# Reading a minibinder's interface with a GyrI-like protein

The surface our binder covers has a helical face mixing hydrophobic and charged side chains, a neighbouring strand, and a tail ending in nonpolar residues. It belongs to a GyrI-like small molecule binding domain-containing protein from Bacillales.

Target sequence: MEIVIETILNIEGNRGLRRGTFHVLDREFKKNPTFTAAVTAYEWIQSQIRESGFRQTVIEKVTWNENNDITEDVKQIRPIIKDDLPF

Starting minibinder, 92 residues: SAEEFERFIQSPAFKRFLERNKARSKEAGEVMEKLAQAKTVEQIEELQEQFEAASEAAKAKAKTEEERRQLFDQEVDHLLLVRFKYRAVLDQ

Every structure and binding outcome here is computed, not measured. Each trial makes one or more swaps in the running best, initially the starting design.

## 1. L80H

Binder L80, on helix 5, rests against target V39, Y42, E43 and F87. After L80H, is the binder predicted to attach better?

No, far less well. No reliable pose emerges, so new contacts cannot be read. Polar histidine probably suits this largely hydrophobic patch poorly.

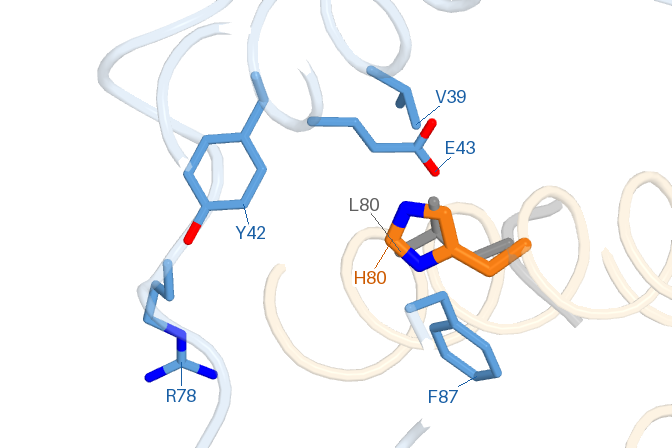
L80H beside target V39, Y42, E43 and F87, with the old side chain gray, the new orange and target residues blue. These views use one predicted model apiece and draw its polar contacts as dashes; some don't hold up in repeat predictions, and the text doesn't count them.

## 2. F8M+F72L+L80I

Binder F8, on helix 1, touches target L85, P86 and F87. On helix 5, F72 meets target F35 and I77, and L80 occupies the patch just described. Would F8M+F72L+L80I make a stronger or weaker binder?

Weaker, by prediction. M8 keeps its partners, but L72 loses target I77 and I80 loses target E43. Poorer packing may be responsible, though no single swap can be blamed.

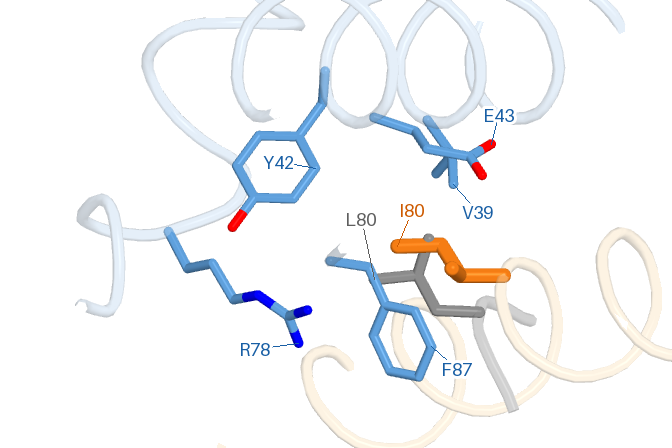
L80I among target V39, Y42, E43 and F87.

## 3. R83L

Binder R83, on helix 5, forms salt bridges with target E28 and E43 and hydrogen-bonds to T40. Does R83L favour or disfavour predicted binding?

Neither, so the running best stays. L83 settles against target L25, and binder Q48 gains a hydrogen bond to target E28, perhaps offsetting the lost polar contacts.

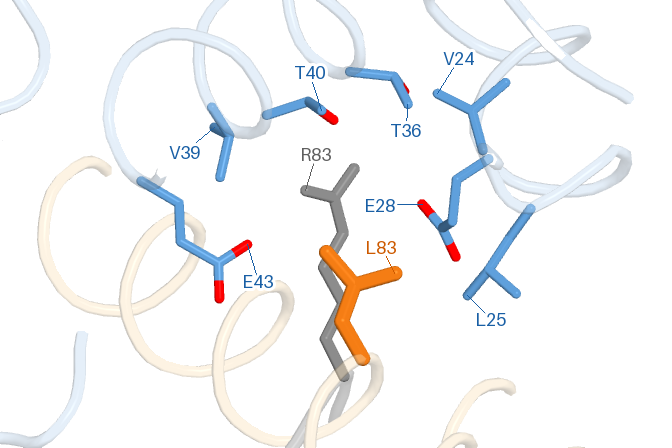
R83L with target L25, E28, T40 and E43.

## 4. Q48D

Binder Q48, on helix 4, only grazes target R27. Should we expect better attachment after Q48D?

Yes, it is predicted to attach better, and the swap is carried forward. D48 forms salt bridges with target R27 and K31, although binder E52 loses its bridge to R27. A negative charge plausibly suits this basic pair.

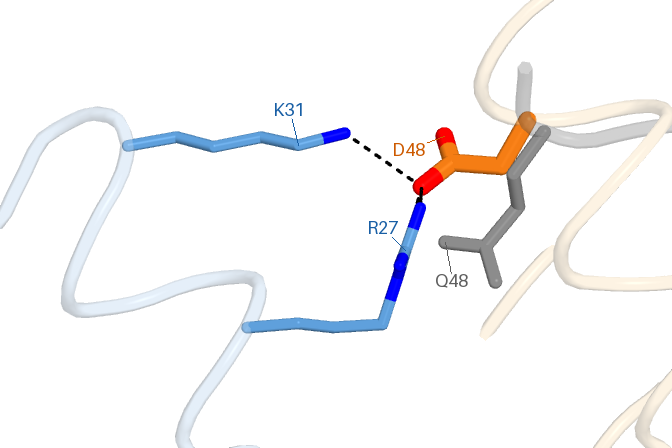
Q48D facing target R27 and K31.

## 5. F17V+R20Y+R69V

On binder helix 2, F17 touches target L85 and F87, while R20 lies near the similarly charged target R78. Binder R69, on helix 5, hydrogen-bonds to the backbone of target Q76. Is the design stronger or weaker with F17V+R20Y+R69V?

Stronger, as modelled, and all three join the running best. V17 keeps target L85, Y20 meets target K82, and V69 meets target P79. Relief of charge repulsion may help, but the credit belongs to the group.

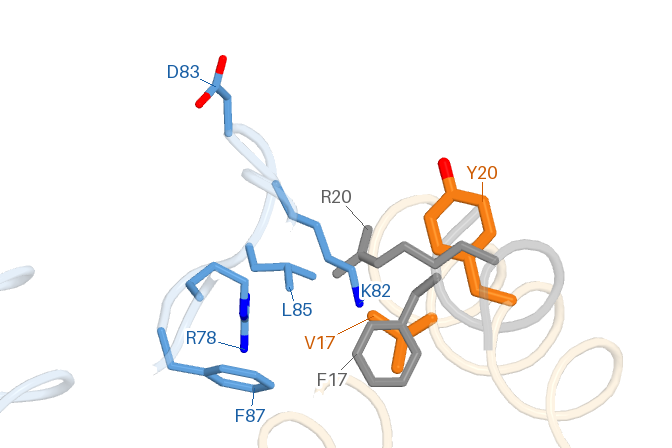
F17V+R20Y near target R78, K82, L85 and F87.

## 6. R83A

Binder R83 now hydrogen-bonds to target T40 and the H23 backbone, and pairs with target E43. What does R83A do to predicted binding?

It strongly disfavours it. A83 merely touches target E43, and the binder shifts position. Leucine was tolerated in an earlier background, so alanine may lack the bulk to compensate for arginine's lost bonds.

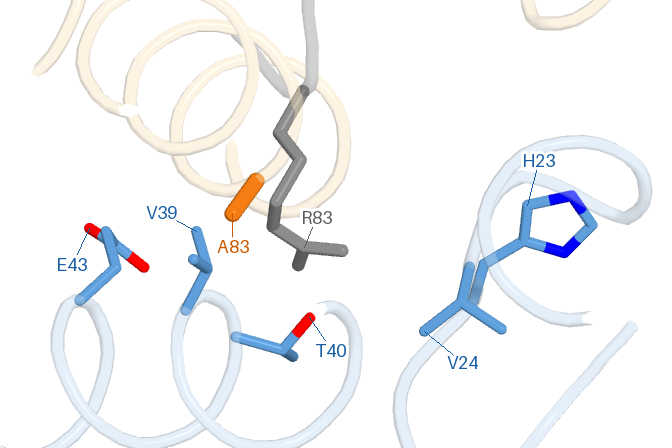
R83A beside target H23, T40 and E43.

## 7. D48Y

Binder D48 pairs with target R27 but also sits against the acidic target E28. Does the binder attach better after D48Y?

No, its predicted attachment is far poorer. Y48 touches target L25, R27 and E28 and hydrogen-bonds to E28. These contacts apparently cannot replace a compact negative charge, even with binder E49 now bridging to target R27.

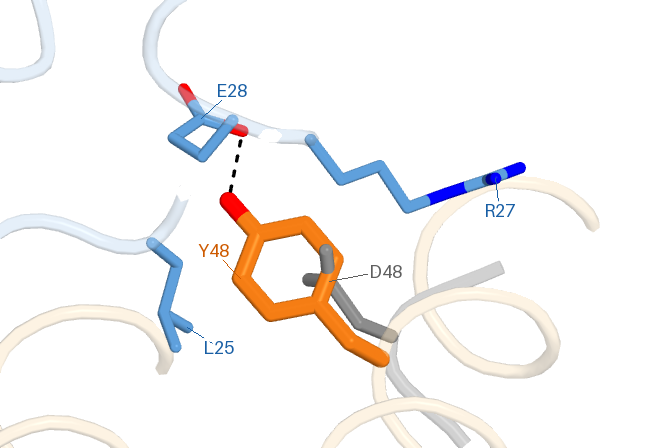
D48Y with target L25, R27 and E28.

## 8. F8M

Binder F8 currently lies against target P86 and F87. Would you call the design stronger or weaker with F8M alone?

Neither: predicted binding is comparable, and F8 stays. M8 keeps both partners, and binder F14 now reaches them too. A flexible hydrophobic side chain seems adequate, hinting that trial 2 suffered from its other swaps.

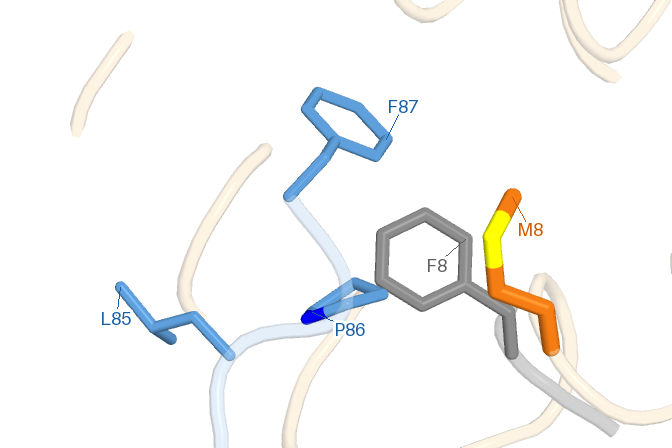
F8M beside target L85, P86 and F87.

## 9. V17M

Binder V17 touches L85 in the target's tail. Does V17M help or hinder binding?

It does neither in the prediction, so V17 remains. M17 reaches target F87 as well as L85, as the original phenylalanine did, suggesting that this extra reach matters little.

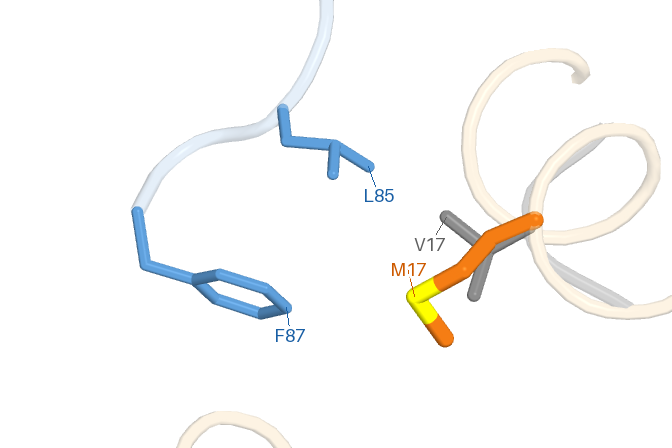
V17M near target L85 and F87.

## 10. D73M

Binder D73, on helix 5, forms salt bridges with target R78 and K82 and touches target I80. Will D73M improve attachment?

No, the design is predicted to attach less well. M73 leans on target R78, but the salt bridges are gone. This basic stretch of loop probably prefers an acidic partner.

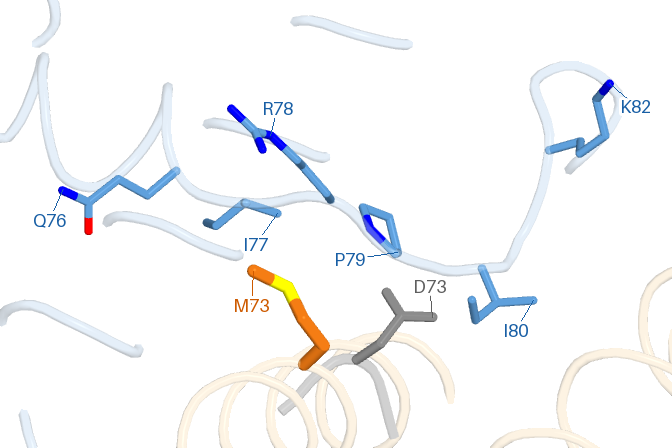
D73M with target R78, I80 and K82.

## 11. L79H

Binder L79, on helix 5, nestles against target E28, F35 and V39. Does L79H give a stronger or weaker binder?

Much weaker, as computed. H79 hydrogen-bonds to target E28 and still touches F35, but loses V39. The new bond seemingly cannot repay the cost of putting a polar ring into hydrophobic packing.

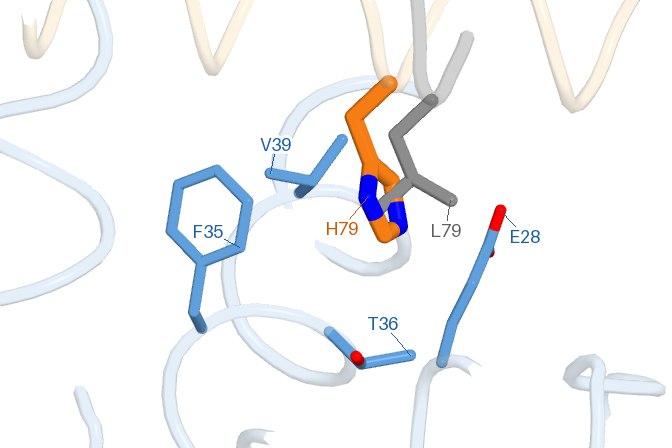
L79H among target E28, F35 and V39.

## 12. E75I

Binder E75, on helix 5, rests on target F35. Is E75I favourable or unfavourable for binding?

Highly unfavourable, the prediction says. I75 still touches F35, but the binder moves, and its F8 and V17 lose target F87 and L85 respectively. The local contact does not explain so large a drop.

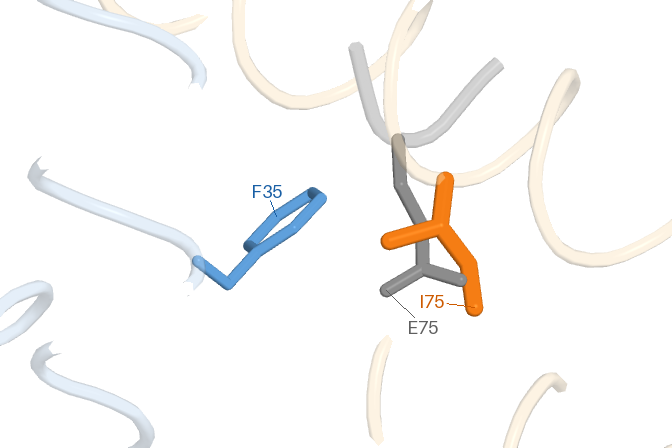
E75I beside target F35.

## 13. E52D

Binder E52, on helix 4, bridges to target R27 and touches K31. Does the binder attach better after E52D?

Yes, modelled attachment improves, and this becomes the running best. D52 forms salt bridges with both target R27 and K31. The shorter acid may place its charge better, despite lying near target E28.

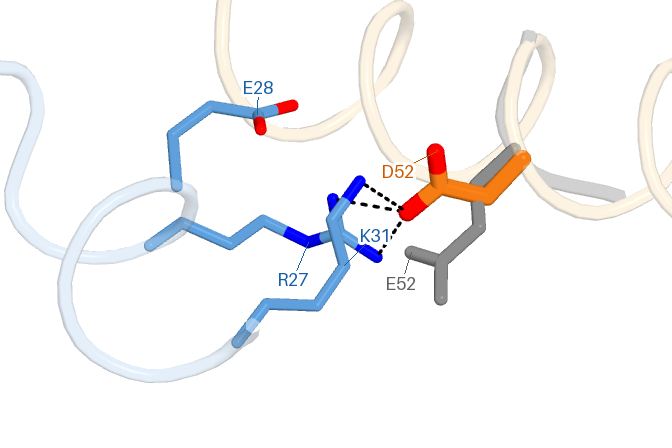
E52D facing target R27, E28 and K31.

## 14. E75A

Binder E75 now only brushes target F35. Would E75A leave the binder stronger or weaker?

Weaker, by prediction. A75 contacts F35, yet the binder moves, as it did with isoleucine. Glutamate may help maintain the binding orientation, though its contacts do not show how.

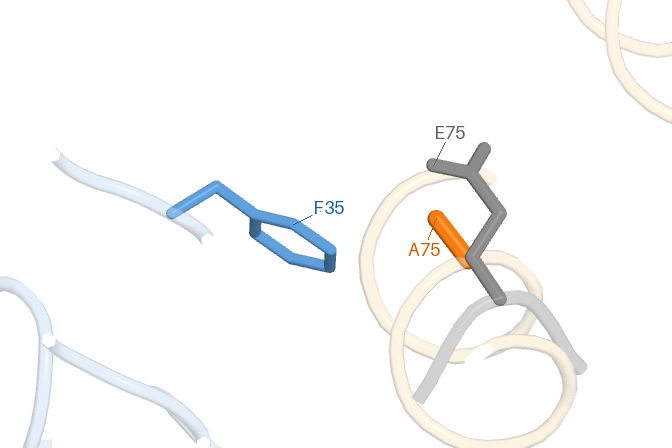
E75A next to target F35.

## 15. F84A

Binder F84, on helix 5, lies against target P86 and F87. Does F84A favour or disfavour binding?

It greatly disfavours predicted binding. A84 keeps target F87 but loses P86, and the binder settles differently. The large ring probably helps seat the target's tail.

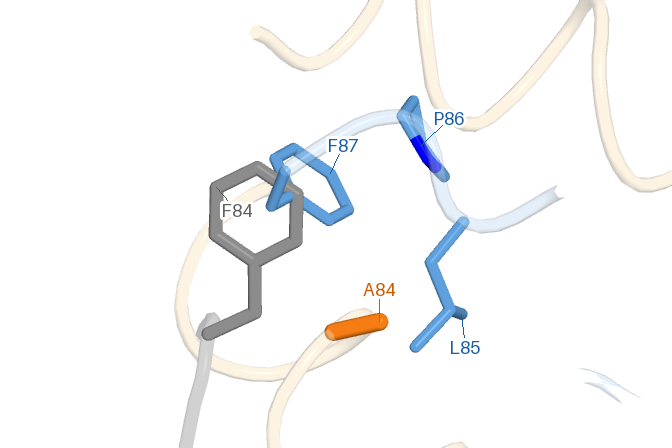
F84A with target L85, P86 and F87.

## 16. Y86I

Binder Y86, on helix 5, spans target H23, V24 and L25. Is attachment better after Y86I?

No, it is predicted to be poorer. I86 retains only target L25, presumably because isoleucine cannot reach along the strand as the aromatic ring does.

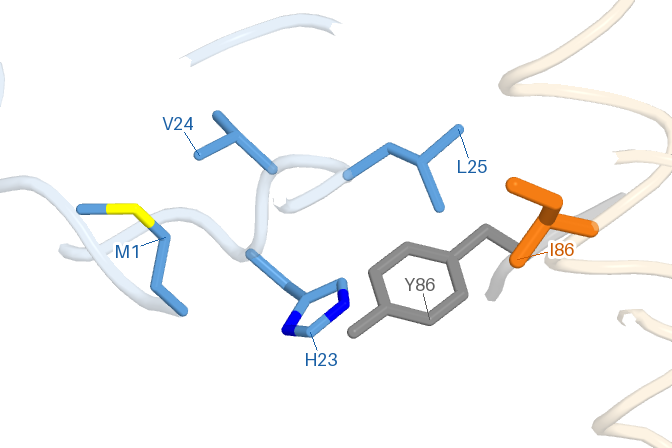
Y86I beside target H23, V24 and L25.

## What this target wants from a binder

The overall best comes from trial 13. It carries F17V+R20Y+Q48D+E52D+R69V and is predicted to bind far better than the start, with a confidently modelled interface.

Final sequence: SAEEFERFIQSPAFKRVLEYNKARSKEAGEVMEKLAQAKTVEQIEELDEQFDAASEAAKAKAKTEEERVQLFDQEVDHLLLVRFKYRAVLDQ

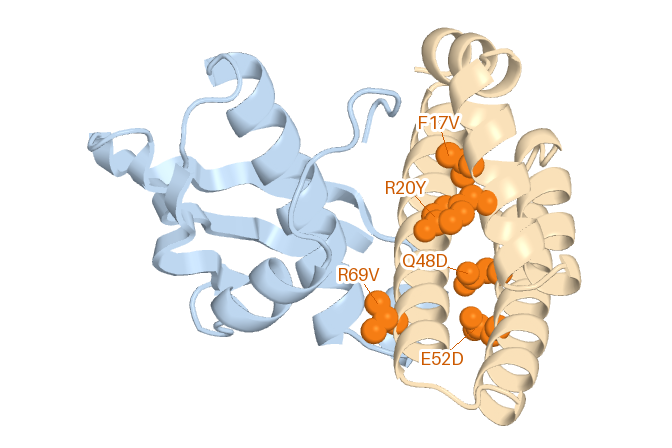
The whole final complex, with the target pale blue, the binder pale orange and side chains that differ from the start as orange spheres.

The predictions favour a hydrophobic core on binder helix 5: leucines at 79 and 80 against the target helix bearing F35, V39 and Y42, flanked by aromatic binder residues, F84 on the target's tail and Y86 on its strand.

Around that core, they favour aspartates at binder positions 48 and 52, facing target R27 and K31, and at binder position 73, facing target R78. Binder E75 is worth keeping despite its sparse contacts. Binder position 83 appears to need a substantial side chain, with arginine retained and leucine tolerated when tried. Positions 8 and 17 accept methionine without gain, while V17, Y20 and V69 are supported only as a set.

The predictions argue against histidine in the core, alanine at binder positions 83 or 84, isoleucine at 86, and trading the acids at 48, 73 or 75 for uncharged side chains.